The target was a DUF2249 domain-containing protein from Actinomycetaceae, and the sequence used may represent just one domain of it.

Target sequence: MSHECQCNNDDTVEETLDVLEIPHTVRHAAILGALAALPVNGSLLLKAPHMPNPLLSEVKDLEGEFNHEVVKDGPEHWLVRLRRAA

Starting nanobody (VHH) sequence: EVQLVESGGGLVQAGGSLRLSCAASGFTISFNPMTWYRQAPGKEREWVAAIFPGNMRLYADSVKGRFTISRDNSKNTVYLQMNSLKPEDTAVYYCNVVRFDDSGKLRHYWGQGTQVTVSS

The two are predicted to dock like this:
């Protein structure tokens, strides 16, 4: 086994919020809080191992108006952009 | 109880720098969105910068490249480094966190603010 270069890609053009970096017990609260902290017209890009339908359902209960766009629809991971419209 | 205490404001010449601090108590900042807002006299409160779980950071266009938000989880403190300050940055700066309250609703919690004055 060879020593492996750490091939982290830290220079992404658009920052992502990787749900797996958040402990499971606080994951939904942290993401909903992040959305609630967005300015109007602000957005964040979620990276998830599956389409995050339960979270998207909870987003409808937040104050304000949010929409989403599926940027990558699997199979390795999903990228979903959530945008605050109001 | 959630408390946020801002400090580090002051009077500075245009082109200067200041570092604001927001000391948090009653919760840990690690996985809570922490946001800086500012309010100039006669204007609405303006979103400035936020730091999210995973160290994702967002900035208002007016401060990009000049301001840097960061945090020190061991001190439960968020910072706003403000460089290349302009008179237009003059405002009271507020720290904010969004958390679920006891009734299960997301709420914004605010500090008292710290005054930043940038003279020309």
């Amino acid at each position: 086994m060879s020593h492996e270069c750490q091939c982290n890609n830290d220079d992404t053009v658009e920052e992502t919020l990787d749900v797996l970096e958040i402990p499971h017990t606080v994951r939904h609260a942290a993401i909903l809080g992040a959305l609630a902290a967005l300015p109007v017209n602000g957005s964040l890009l979620l990276k998830a191992p599956h389409m995050p339908n339960p979270l998207l359902s909870e987003v409808k209960d937040l104050e304000g108006e949010f929409n989403h766009e599926v940027v990558k629809d699997g199979p390795e991971h999903w990228l979903v952009r959530l945008r605050r419209a109001a | 109880e959630v408390q946020l205490v801002e400090s580090g404001g002051g009077l500075v010449q245009a082109g200067g720098s200041l570092r604001l601090s927001c000391a948090a108590s009653g919760f840990t900042i690690s996985f809570n969105p922490m946001t800086w807002y500012r309010q100039a006299p006669g204007k609405e409160r303006e979103w400035v910068a936020a730091i999210f779980p995973g160290n994702m950071r967002l900035y208002a266009d007016s401060v990009k490249g000049r301001f840097t938000i960061s945090r020190d989880n061991s001190k439960n403190t968020v910072y706003l480094q403000m460089n290349s300050l302009k008179p237009e940055d003059t405002a009271v700066y507020y720290c904010n966190v969004v958390r679920f309250d006891d009734s299960g609703k997301l709420r914004h919690y605010w500090g008292q603010g710290t005054q930043v004055t940038v003279s020309s």

The site centred on a target helix rich in small side chains, including Ala29, Gly33, Ala34 and Ala37. Around it lay loop residues such as Glu15, Ile22, Pro23 and Pro39, and a strand carrying Ser43 and Leu44. The starting nanobody met this largely nonpolar surface with all three CDRs and the framework residue Trp47. Numbering is sequential along each chain and follows no antibody scheme.

All structures and changes in binding described here were computed, and none was measured. Each candidate was made from the parent sequence, meaning the best design up to that point.

## Candidate 1: H108Y

His108 in the binder's CDR3 only grazed target Ala36. Replacing it with tyrosine was predicted to be strongly deleterious. Tyr108 lay against target Ala36 and Glu63, but the nanobody shifted, so that its Phe31 and Pro53 left target Ile22 and its Pro33 left Ala37. Accommodating the larger ring probably pulled the other CDRs out of place.

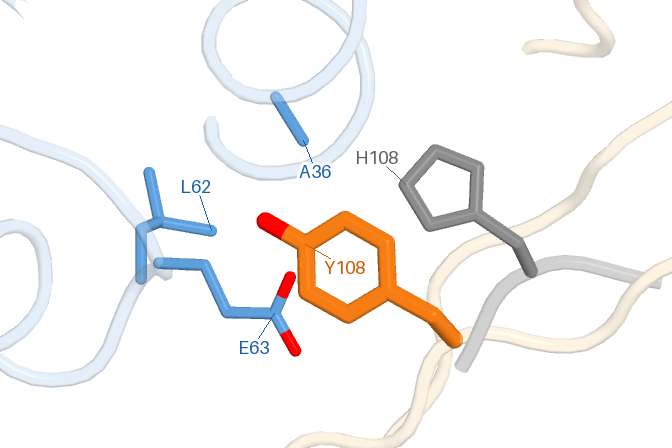
H108Y is shown with the old side chain in gray, the new one in orange, and target Ala36, Leu62 and Glu63 in blue. Dashes in these pictures mark polar contacts in a single prediction; the text counts only contacts that most of the models share.

## Candidate 2: R57S

This edit put serine in place of CDR2 Arg57, whose backbone formed a hydrogen bond with target Glu15. The candidate was predicted to bind more weakly. Ser57 hardly reached Glu15, and binder Phe100 lost contact with target Leu32. Removing a positive charge near the glutamate may have contributed.

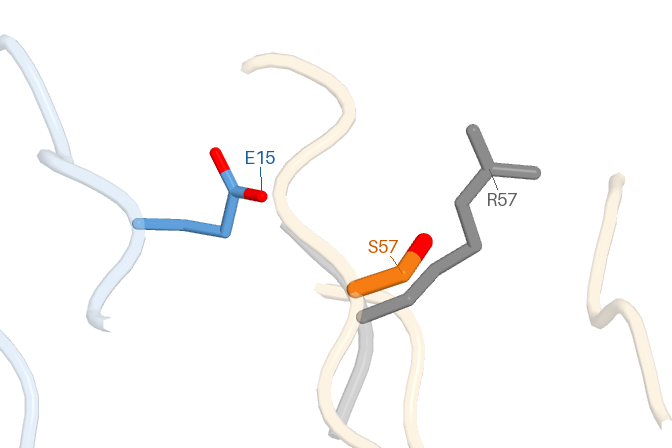
The R57S edit is shown beside target Glu15.

## Candidate 3: L58Y

Binder Leu58, in CDR2, brushed target Leu38 and Ser43 and was changed to tyrosine. The edit was predicted to be severely damaging. The nanobody could not be placed reliably on the target, leaving no contacts to interpret, although a lack of room for the ring is one possible cause.

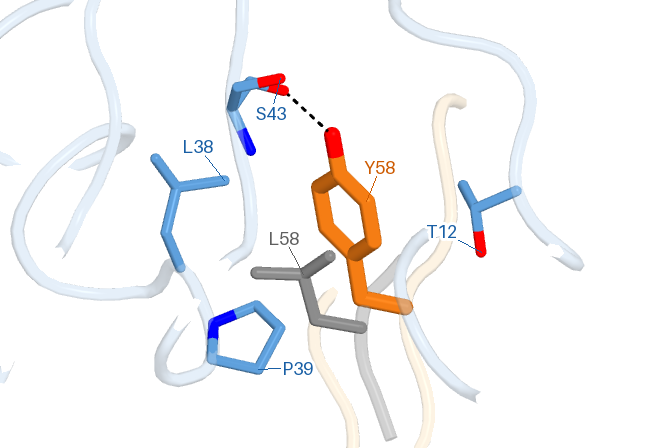
L58Y is shown with target Thr12, Leu38, Pro39 and Ser43.

## Candidate 4: F100D

Aspartate replaced CDR3 Phe100, which rested on Ala29 and Leu32 of the target helix. Binding was predicted to be much weaker. Asp100 kept only a glancing contact with Ala29, and although binder Val98 gained target Gly33, the hydrogen bond from binder Arg57 to Glu15 disappeared. A short, charged side chain was presumably a poor cover for this hydrophobic patch.

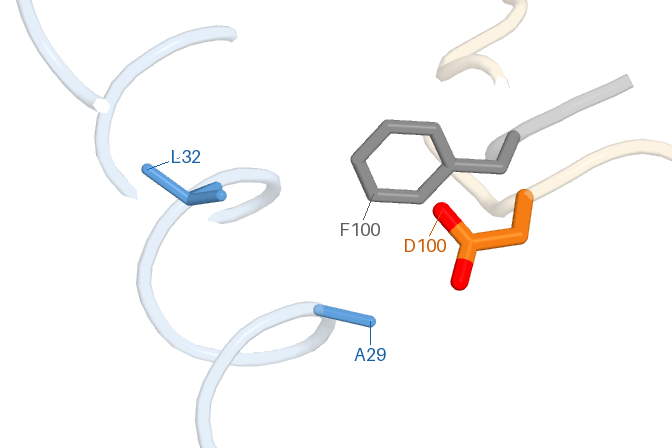
F100D is shown against target Ala29 and Leu32.

## Candidate 5: L58Q

Binder Leu58, with its marginal contacts to target Leu38 and Ser43, was this time changed to glutamine. The edit was predicted to be beneficial, and the candidate became the parent sequence. Gln58 formed a hydrogen bond to the backbone of target Ser43. Binder Phe52 gained target Leu44 and binder Val98 gained Gly33, while the Arg57 backbone bond to target Glu15 was lost. A flexible amide can pair with exposed strand backbone as leucine cannot, which probably explained the gain.

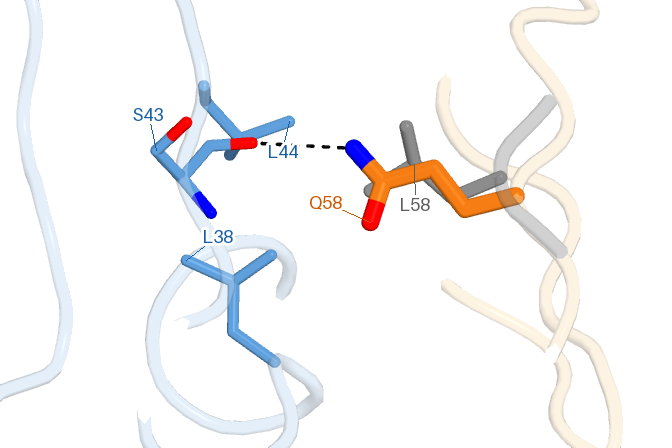
L58Q is shown with target Leu38, Ser43 and Leu44.

## Candidate 6: F31S and T35I

Two CDR1 residues changed together: Phe31, which lay against target Ile22 and Pro23, became serine, and Thr35, which just reached target Ala37, became isoleucine. The pair was predicted to be strongly deleterious. No dependable arrangement of the complex emerged. Loss of the aromatic contact or crowding near the helix could have been responsible, but the two edits could not be separated.

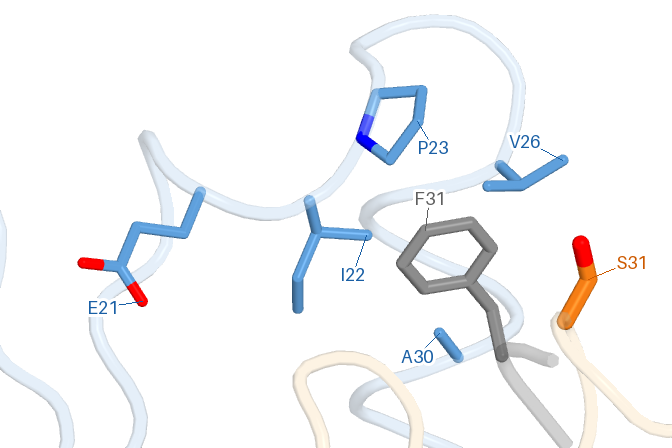
F31S is shown with target residues including Ile22, Pro23 and Val26.

## Candidate 7: F52L

Phe52 in CDR2 spanned target Ala34 on the helix and Leu44 on the strand. With leucine there, the nanobody was predicted to bind more weakly. Leu52 held Ala34 but no longer reached Leu44, and new contacts from binder Pro53 to target Leu17 and Ala30 did not make up the difference. The ring's reach seemed useful for bridging helix and strand.

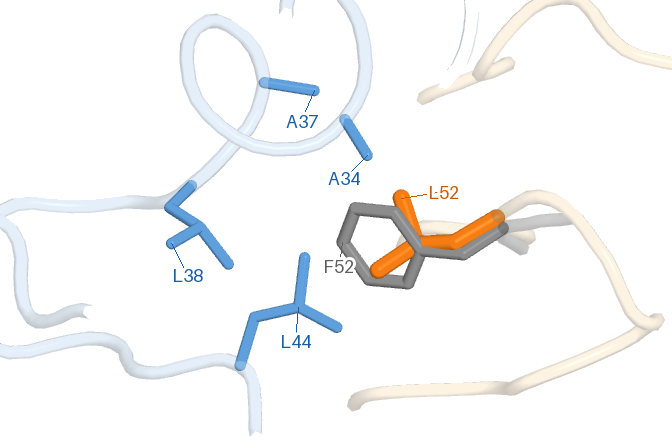
F52L is shown among target Ala34, Ala37, Leu38 and Leu44.

## Candidate 8: S30E and M56L

Ser30 in CDR1, which had no persistent contact with the target, became glutamate. Met56 in CDR2, which touched target Glu15, Leu17 and Leu44, became leucine. Together the edits were predicted to be advantageous, and both joined L58Q in the parent sequence. Glu30 also stayed clear of the target, and Leu56 retained only Glu15, so the contacts did not explain the improvement. Leucine has less flexibility to lose on binding than methionine, but neither edit could be credited alone.

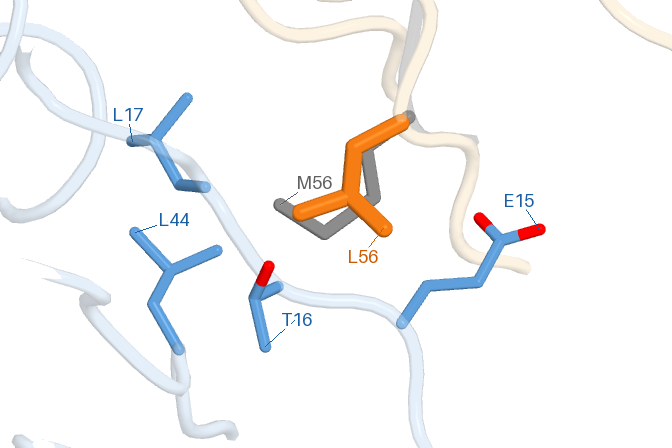
M56L is shown with target Glu15, Thr16, Leu17 and Leu44.

## Candidate 9: F31Y

Binder Phe31, now resting on target Ile22, Pro23 and Val26, was changed to tyrosine. This was predicted to be neutral, and the parent sequence kept phenylalanine. Tyr31 made the same contacts, though binder Leu106 lost target Ala36. The shared ring apparently did the work, with the hydroxyl adding little.

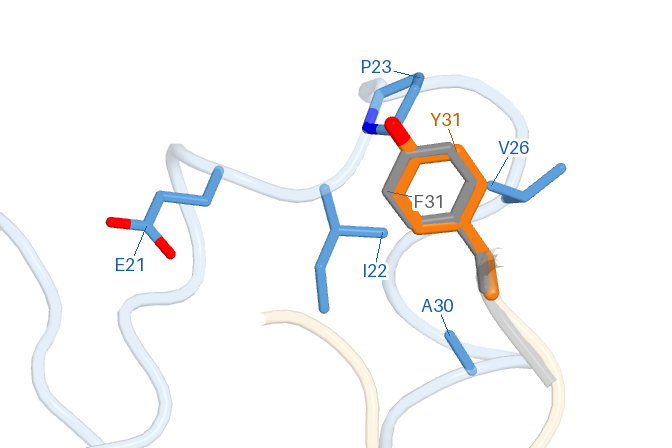
F31Y is shown near target Ile22, Pro23 and Val26.

## Candidate 10: P33L

Pro33 in CDR1 sat against Gly33, Ala34 and Ala37 of the target helix. Leucine at this position was predicted to be highly damaging. The modelling gave no trustworthy binding orientation. Such small target residues allow a close approach, so there was plausibly no space for a longer, branched side chain.

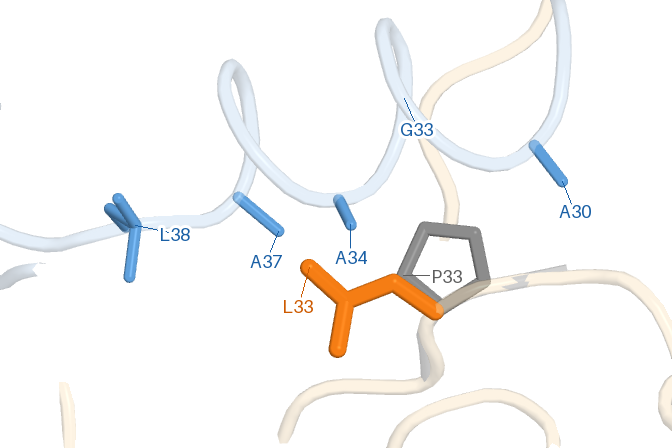
P33L is shown laid onto the parent sequence's pose, near target Gly33, Ala34 and Ala37.

## Candidate 11: L56F

Phenylalanine was substituted for binder Leu56, which contacted target Glu15. The candidate was predicted to bind far more weakly. Phe56 kept Glu15 and reached target Leu44, but binder Phe52 lost Leu44 and binder Leu106 lost Ala36. The new ring may have competed with Phe52 for the same surface, which the slimmer methionine had been able to share.

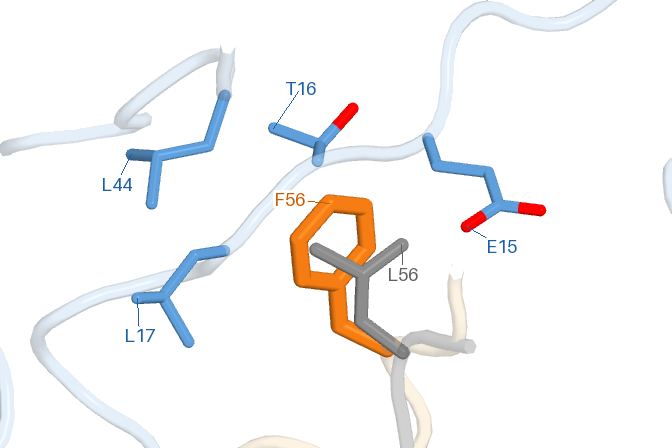
L56F is shown beside target Glu15, Thr16, Leu17 and Leu44.

## Candidate 12: G54H

Gly54 in CDR2, in faint contact with target Glu21, became histidine. A strongly deleterious effect was predicted. His54 lay against Glu21 and formed a hydrogen bond to its backbone. However, binder Pro33 lost target Ala37, and binder Leu106 exchanged target Gly33 and Ala36 for Leu62. The local gain appeared to cost contact with the central helix, perhaps because CDR2 relied on glycine's small size or backbone freedom.

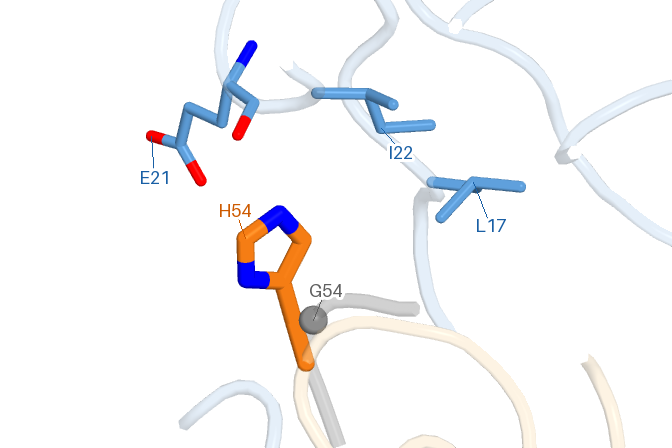
G54H is shown with target Leu17, Glu21 and Ile22.

## Candidate 13: L56R

Binder Leu56, lying against target Glu15, was changed to arginine. This edit was predicted to be severely damaging. Arg56 formed no salt bridge with Glu15, instead contacting target Thr16 and hydrogen bonding to its backbone, while binder Leu106 moved from target Ala36 to Leu62. A long, charged side chain probably suited the neighbourhood of target Leu17 and Leu44 poorly.

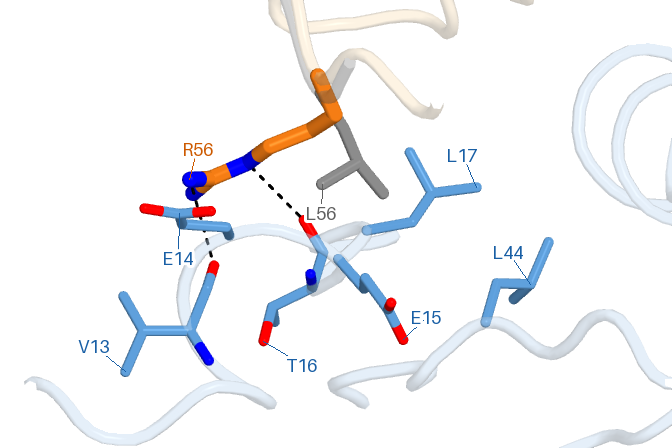
L56R is shown with target residues including Glu15, Thr16, Leu17 and Leu44.

## Candidate 14: H108M

Methionine replaced binder His108, which lightly touched target Ala36. The resulting nanobody was predicted to bind much more weakly. Met108 was just as marginal a contact, and binder Val98 lost Ala36, changes too modest to explain so large an effect. Given the tyrosine result, histidine may have helped to shape CDR3.

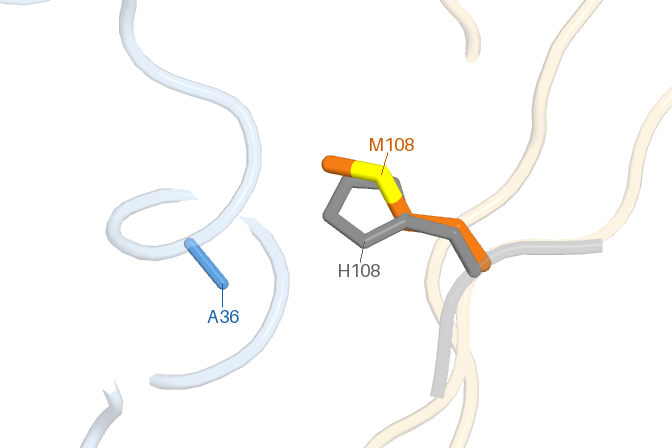
H108M is shown next to target Ala36.

## Candidate 15: P33A

Binder Pro33, still against target Gly33, Ala34 and Ala37, was changed to alanine. The candidate was predicted to bind more tightly and became the parent sequence. Ala33 contacted only Ala34, but binder Phe52 gained target Leu38, and binder Leu56 gained Thr16 and Leu17. In exchange, binder Phe31 and Leu106 lost target Val26 and Ala36, respectively. The smaller residue may have let CDR2 settle closer, consistent with the poor prediction for leucine here.

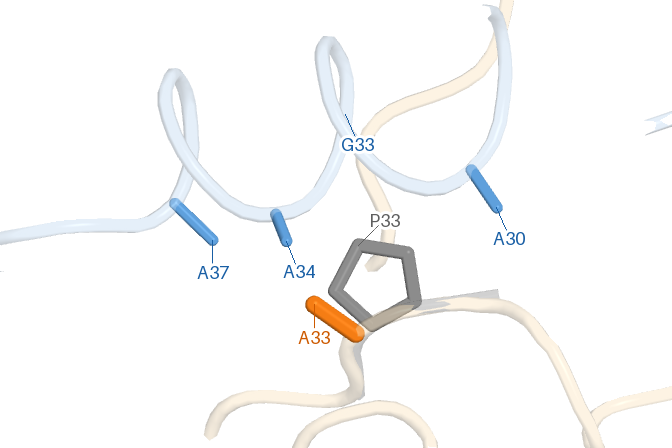
P33A is shown facing target Ala30, Gly33, Ala34 and Ala37.

## Candidate 16: P53Y

Pro53 in CDR2, which rested on target Ile22, became tyrosine. The edit was predicted to be deleterious and was not kept. Tyr53 retained Ile22, lay against target Glu21 and hydrogen bonded to its backbone, but binder Phe52 lost target Leu38 and binder Leu56 lost Thr16. As at position 54, extra bulk toward Glu21 seemed to disturb more valuable packing.

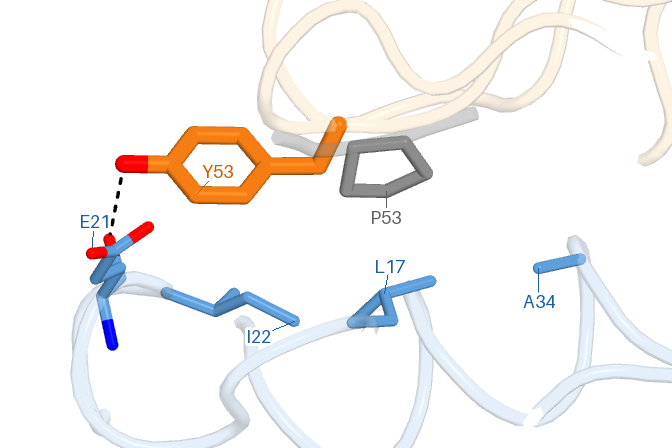
P53Y is shown with target Leu17, Glu21, Ile22 and Ala34.

## The best design and what the predictions favored

Candidate 15 was the best overall, carrying S30E, P33A, M56L and L58Q. It was predicted to bind far more tightly than the starting nanobody, and its interface was modelled with confidence.

Final sequence: EVQLVESGGGLVQAGGSLRLSCAASGFTIEFNAMTWYRQAPGKEREWVAAIFPGNLRQYADSVKGRFTISRDNSKNTVYLQMNSLKPEDTAVYYCNVVRFDDSGKLRHYWGQGTQVTVSS

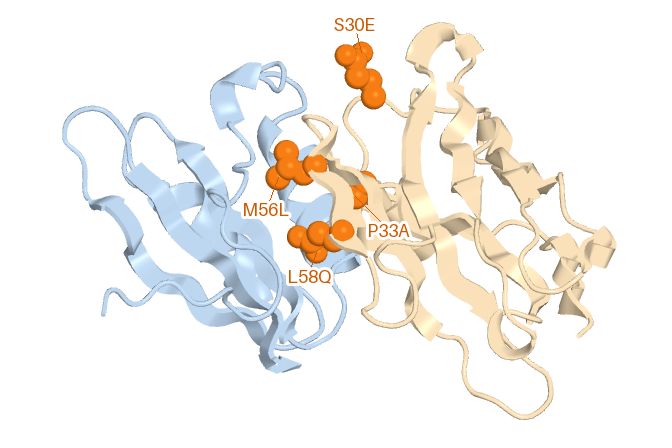
The final complex is shown with the target in pale blue, the binder in pale orange, and side chains that differ from the start as orange spheres.

The predictions favored a binder with a small residue facing the target helix and larger hydrophobic ones around it. That meant alanine at binder position 33, phenylalanine at 52 to span target Ala34, Leu38 and Leu44, and phenylalanine at 100 to cover Ala29 and Leu32. Either phenylalanine or tyrosine served at position 31, against target Ile22 and Pro23. Glutamine at 58 supplied a hydrogen bond to the target strand, and position 56 suited a medium-sized, nonaromatic hydrophobic residue such as leucine. Binder Trp47, Val98 and Leu106 also carried the interface but were never varied.

The predictions disfavored bulky replacements at binder positions 33, 53, 54, 56 and 58, the charged residues tried at 56 and 100, and the substitutions tried for Arg57 and His108. A new hydrogen bond was not enough in itself: the one that came with a predicted gain also came with more extensive packing on the target's helix and strand.